The starting design is a 71-residue helical minibinder against an acetyltransferase (GNAT) domain-containing protein from Enterobacterales.

Target sequence: MQYILTPTLNTTDQQELLFGLRRYNHTFLPPQDVGHFGVYCRDAQGVMLGGLNASIKGQWLCIDYLWVDESVRGQGMGGRLLQQAEGHAQHLGCQLSLVDTFSFQAPLFYTKLGYQTVMTLQDFPKVGMQRHYLRKDLNL

Starting binder sequence: DIRAFLRKLYRLFRIKFEIAGDDPELKKKYFYEIINYGYDQYPDPEAFDFYEELYRAFRSGGSLDDLFSRV

Predicted starting complex, target first:
Amino acid sequence: MQYILTPTLNTTDQQELLFGLRRYNHTFLPPQDVGHFGVYCRDAQGVMLGGLNASIKGQWLCIDYLWVDESVRGQGMGGRLLQQAEGHAQHLGCQLSLVDTFSFQAPLFYTKLGYQTVMTLQDFPKVGMQRHYLRKDLNL
Amino acid sequence: DIRAFLRKLYRLFRIKFEIAGDDPELKKKYFYEIINYGYDQYPDPEAFDFYEELYRAFRSGGSLDDLFSRV
Repeated sequence: MQYILTPTLNTTDQQELLFGLRRYNHTFLPPQDVGHFGVYCRDAQGVMLGGLNASIKGQWLCIDYLWVDESVRGQGMGGRLLQQAEGHAQHLGCQLSLVDTFSFQAPLFYTKLGYQTVMTLQDFPKVGMQRHYLRKDLNL
Repeated sequence: DIRAFLRKLYRLFRIKFEIAGDDPELKKKYFYEIINYGYDQYPDPEAFDFYEELYRAFRSGGSLDDLFSRV
């Protein structure tokens, strides 16, 4: 038995680990209850103006990344991206949505869209900053 | 259709394992890449049971061809 630290991840190790985890998780979260998807907006040249990546975990939508380019901010794109993700998750049977965001990002964006803070980590990632965890009931 | 999808996976295994030849590290890379691709593209419990059989065969040094012949 050897323990090997790999300072730079490689894809083979990551894929072997991922399938090992999927073998464990299968009886608790079968494949139809998990997933990933994205919603993206691009200009005519195919350059991304904004988007989000999301995960499905049972009855939960998880917003992993959400970004809107500075040139198109303040035009409602973030809200439309989020609403499309929420609508898709509802179609799949999700009841709840989870997102975590830094205090220096736009936490009011989520609260205006019906999210409520359920936990905050202080001094994360640095002293004086916070990480907020928010949830939303998709059926209300 | 699960049979059509599993036959697609078999073609991928055949192609990539031919490229890998006798290189065990490259076979391992392709095996996990293809099996996780199958999980992502066709998230189905019956398909996953077959992936478990593929995994056990692969770890034992067995041939995947015998398992796919039943598809």

All structures here are modeled, so every effect on binding is a prediction rather than a measurement.

The binder lays helices 2 and 3 against a target helix and the loop after it. Binder residues Tyr32, Ile35, Phe48, Tyr51 and Tyr55 surround the target's Phe19, while binder Tyr39, Pro43 and Pro45 meet the loop. The binder's Asn36 hydrogen-bonds to target Gln15 and Arg22. Salt bridges join binder Lys28, Asp40 and Glu52 to target Glu16, Arg22 and Arg23, respectively, and binder Arg56 also lies near that last arginine. Each step is compared with the baseline, the best design so far.

## Step 1

D44I, in the loop between binder helices 2 and 3, and F48L, in helix 3, are together predicted to diminish binding. Binder Asp44 only grazes target Pro31, but Phe48 nestles among target Phe19, Arg22, Arg23, His26 and Pro31. Leucine may be too small to span that surface, though the variant cannot be placed reliably. The baseline stays.

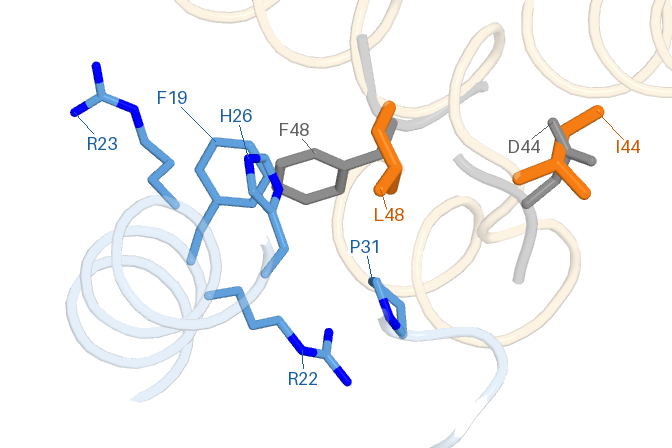
F48L and D44I near target Phe19, Arg22, Arg23, His26 and Pro31, with old side chains gray, new ones orange and target residues blue. Only one of the repeated predictions is pictured each time, with dashes for its possible hydrogen bonds; the text counts only contacts that most of the models share.

## Step 2

The helix 3 mutations P45K and E52D are predicted to be neutral and are not kept. Binder Lys45 touches target Pro31 where proline touched Gln32, and the shorter Asp52 still pairs with target Arg23. Binder Tyr39 and Phe48 lose some packing, with no evident net cost.

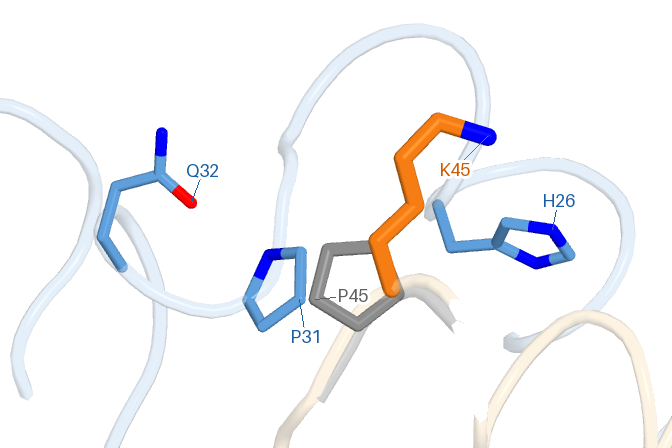
P45K beside target His26, Pro31 and Gln32.

## Step 3

Combining Y39D in helix 2 with Y55F in helix 3 is predicted to be strongly deleterious. In the baseline, which stands, binder Tyr39 covers target Arg22, Pro31 and Val34, and Tyr55 rests on target Phe19 and Arg23. No dependable pose emerges. Placing a small acid on a largely nonpolar patch plausibly costs more than removing the hydroxyl at position 55.

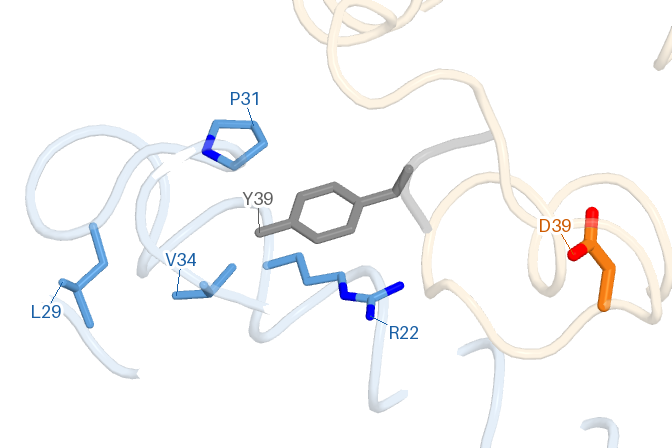
Y39D, overlaid on the earlier design's pose, with target Arg22, Leu29, Pro31 and Val34.

## Step 4

Y32F in helix 2, paired with F48L, is predicted to diminish binding sharply and is dropped. Binder Tyr32 lies against target Gln15, Glu16 and Phe19, hydrogen-bonding to the glutamate. Phenylalanine lacks the hydroxyl for that bond, which may compound the loss of the ring at binder position 48, although the new contacts are uncertain.

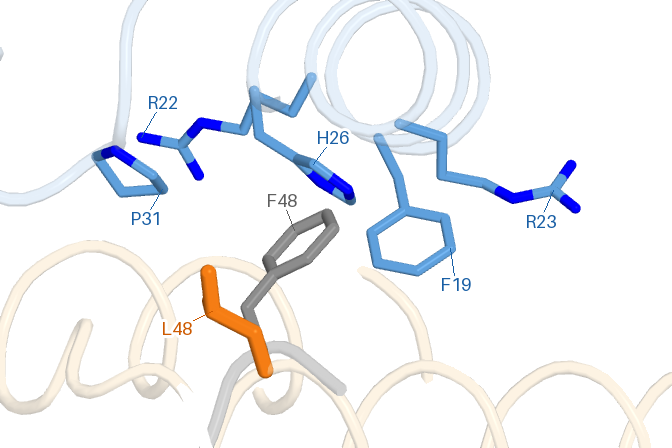
F48L among target Phe19, Arg22, Arg23, His26 and Pro31.

## Step 5

Together, Y32F, F48Y and E52L are predicted to be deleterious. Binder position 48 stays aromatic but gains a hydroxyl, while the groups that bond to target Glu16 and Arg23 disappear. Without a trustworthy pose, the cause cannot be singled out. The baseline is unchanged.

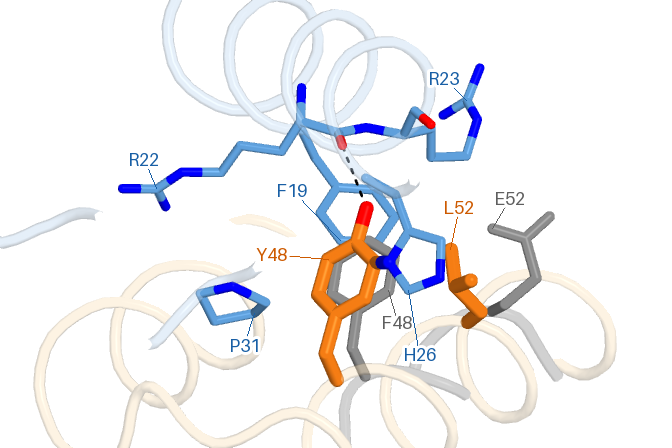
F48Y and E52L with target Phe19, Arg22, Arg23, His26 and Pro31.

## Step 6

In helix 2, K29L and E33Y are predicted to be neutral. Binder Leu29 keeps lysine's contact with target Thr12 and adds Thr11, and Tyr33 settles against target Thr11 and Gln15, which glutamate only brushed. Packing lost at binder Tyr39, Pro45 and Phe48 may offset these gains. Neither mutation is retained.

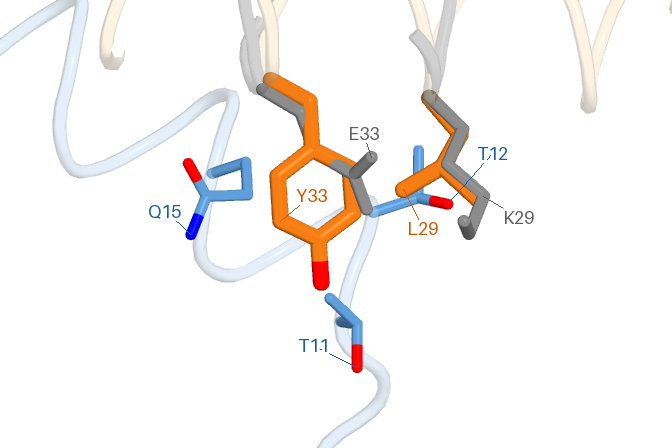
K29L and E33Y beside target Thr11, Thr12 and Gln15.

## Step 7

E52I with Y55Q is predicted to leave binding about the same, so the baseline holds. Binder Ile52 trades the salt bridge to target Arg23 for packing against it. Gln55 hydrogen-bonds to that arginine and still touches target Phe19, suggesting that a ring is dispensable here. However, binder Arg59 now sits near target Arg23, a possible source of repulsion.

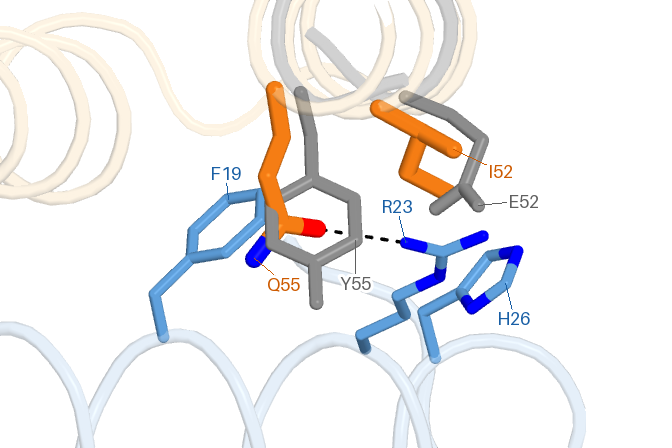
Y55Q and E52I near target Phe19, Arg23 and His26.

## Step 8

The pair K29Q and F48T is predicted to be highly deleterious and is discarded. Binder Lys29 touches only target Thr12, whereas Phe48 spans the target's helix and loop. The variant's placement is unresolved, but small, polar threonine probably leaves much of the ring's space unfilled.

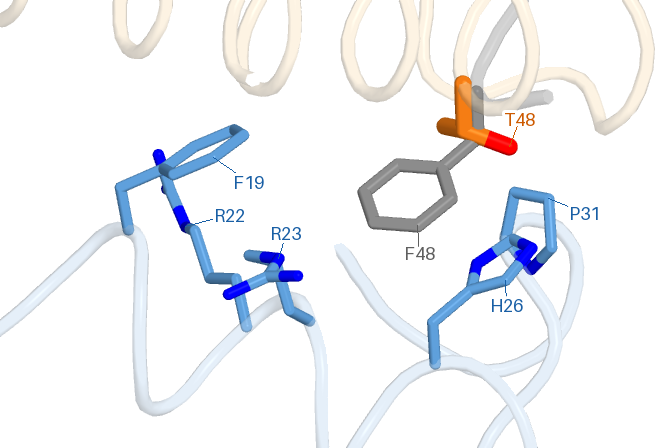
F48T facing target Phe19, Arg22, Arg23, His26 and Pro31.

## Step 9

P45E combined with E52I is predicted to boost binding greatly. Binder position 45 shifts its contact from target Gln32 to His26. Ile52 lies along target Arg23 in place of the salt bridge, and binder Arg56 no longer crowds that positive charge. Since E52I also appears in step 7, either Glu45 or retaining Tyr55 may make the difference. Both mutations enter the baseline.

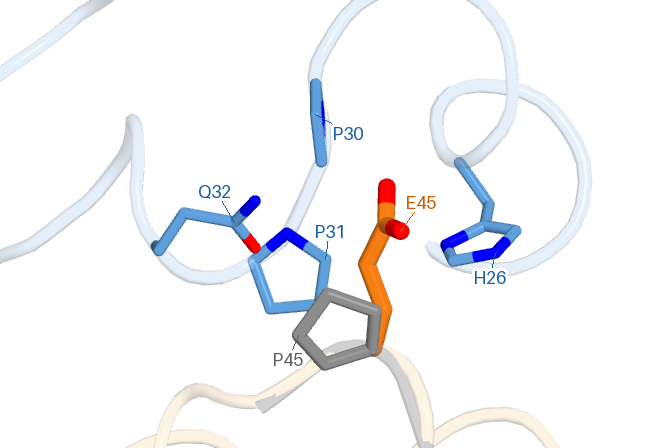
P45E with target His26, Pro30, Pro31 and Gln32.

## Step 10

F48H and Y51W, both in helix 3, are predicted to diminish binding severely. Both original rings touch target Phe19, and their replacements cannot be located with confidence. Histidine may be too polar for this cluster, or tryptophan too bulky. The step 9 baseline remains.

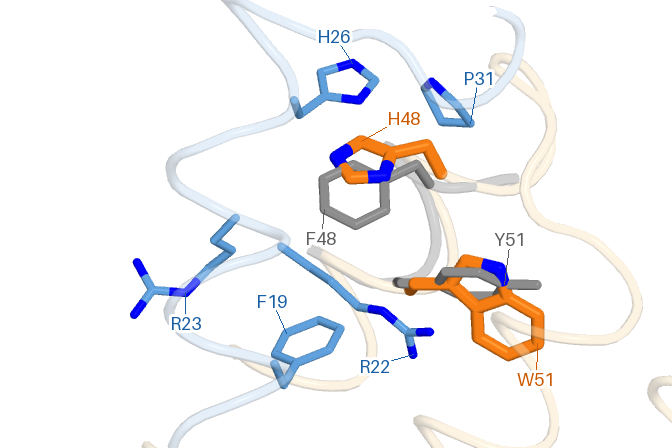
F48H and Y51W around target Phe19, Arg22, Arg23, His26 and Pro31.

## Step 11

K29R plus Y39Q is predicted to be strongly deleterious and is set aside. Binder Arg29 touches target Thr12 as lysine did. Gln39 stays against target Arg22 and hydrogen-bonds to the Pro31 backbone, but gives up tyrosine's packing on Pro31 and Val34. Binder Pro43 also leaves target Pro31. A new polar bond seems a poor substitute for nonpolar contact here.

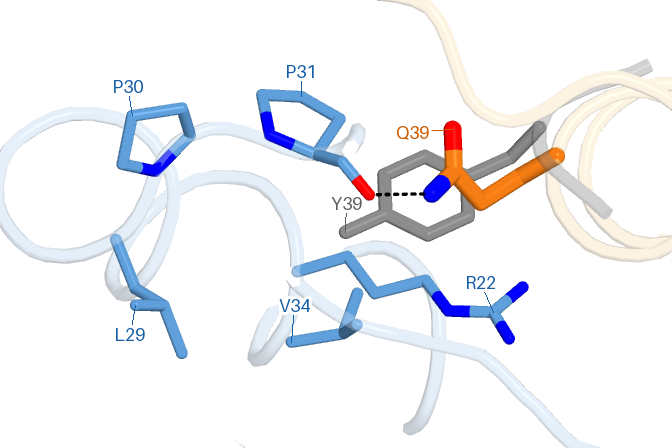
Y39Q near target Arg22, Leu29, Pro30, Pro31 and Val34.

## Step 12

D40E, D44V and D49S, spanning helix 2 to helix 3, are predicted to diminish binding, and none is kept. Binder Glu40 preserves the salt bridge to target Arg22 and adds packing, Val44 still only skims target Pro31, and Ser49 loses a faint touch on target His26. These contacts do not explain the decline.

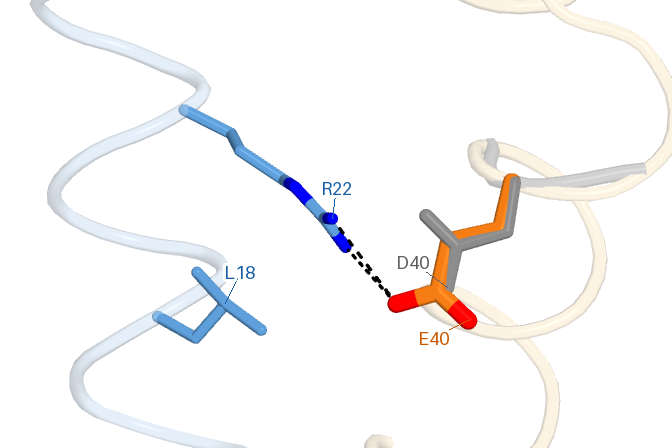
D40E beside target Leu18 and Arg22.

## Step 13

Y32N, the loop mutation P43Y and E45M are predicted to diminish binding greatly. In the baseline, which is retained, binder Tyr32 covers target Gln15, Glu16 and Phe19, while Pro43 and Glu45 meet target Pro31 and His26. The new pose is unreliable, but losing an aromatic face and a loop-stiffening proline could both contribute.

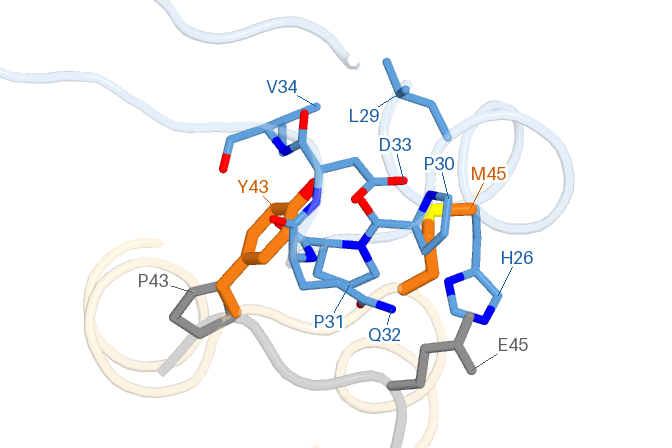
E45M and P43Y, overlaid on the earlier design's pose, near target His26, Pro30, Pro31 and Gln32.

## Step 14

I15E in helix 1, with Y55W and R56D in helix 3, is predicted to be beneficial. Binder Trp55 rests on target Phe19 and Arg23 as tyrosine did, and binder positions 15 and 56 make no persistent target contact before or after. The contacts give no clear explanation, though a broader ring or more negative charge near the target's arginines might help. All three are carried forward.

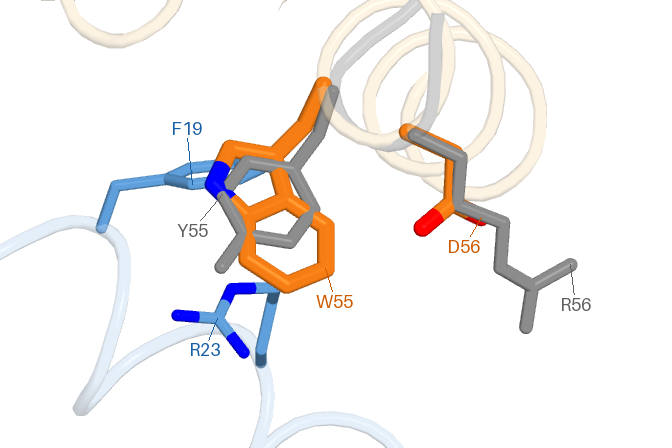
Y55W and R56D with target Phe19 and Arg23.

## Step 15

The combination of Y39F, D40G and P43I is predicted to be highly deleterious, leaving the baseline as it is. Glycine removes the salt bridge to target Arg22 and may loosen binder helix 2, while the other mutations alter two residues that touch target Pro31. With no reliable pose, these remain inferences.

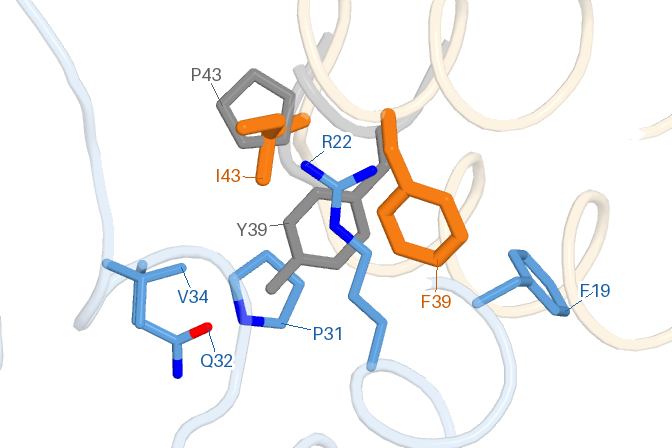
Y39F and P43I near target Phe19, Arg22, Pro31, Gln32 and Val34.

## Step 16

Y39V together with W55E is predicted to boost binding, and both are adopted. Binder Val39 gives up target Pro31 and Val34 but keeps Arg22 and gains Phe19. Unlike aspartate or glutamine, it offers a wholly nonpolar side chain. Binder Glu55 still touches target Phe19 and replaces tryptophan's packing on Arg23 with a salt bridge, and binder Asp56 now pairs with that arginine too. Either mutation, or both, could account for the gain.

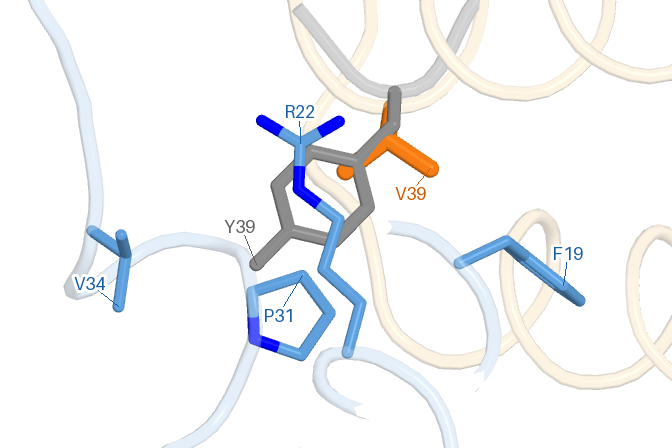
Y39V among target Phe19, Arg22, Pro31 and Val34.

## The final design

The step 16 design is the best overall and is predicted to bind far better than the start. It carries I15E, Y39V, P45E, E52I, Y55E and R56D, and its interface is modeled with confidence.

Final binder sequence: DIRAFLRKLYRLFREKFEIAGDDPELKKKYFYEIINYGVDQYPDEEAFDFYIELEDAFRSGGSLDDLFSRV

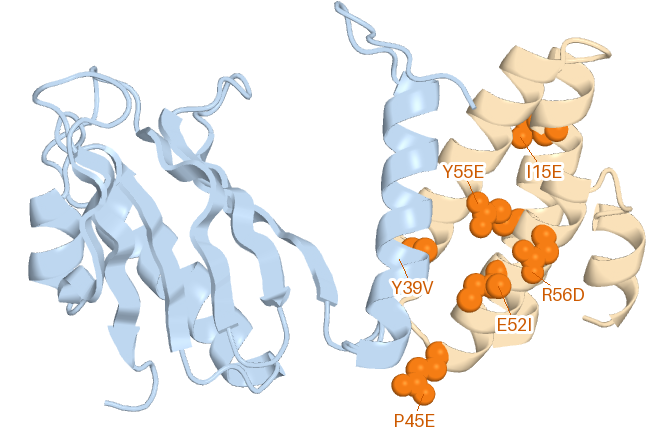
The whole final complex, with the target pale blue, the binder pale orange and side chains that differ from the start as orange spheres.

The predictions favor a nonpolar cluster around target Phe19, built from aromatic rings at binder positions 32, 48 and 51 and aliphatic side chains at 35 and 39. Phe48 looks especially worth keeping: every variant replacing it fares worse, although each carries other mutations too.

Around that cluster, they favor complementary polar groups. Binder Asn36 and Asp40 engage target Arg22, binder Lys28 and Arg59 pair with target Glu16, and acids at binder positions 55 and 56 meet target Arg23 while Ile52 packs alongside. Binder Pro43 and Glu45 cover the target's loop.

The same predictions argue, always from combined mutations, against smaller or more polar residues at binder position 48, aspartate or glutamine at 39, and replacing Tyr32, Asp40 or Pro43. Extra packing near target Thr11 brings no predicted gain in binding.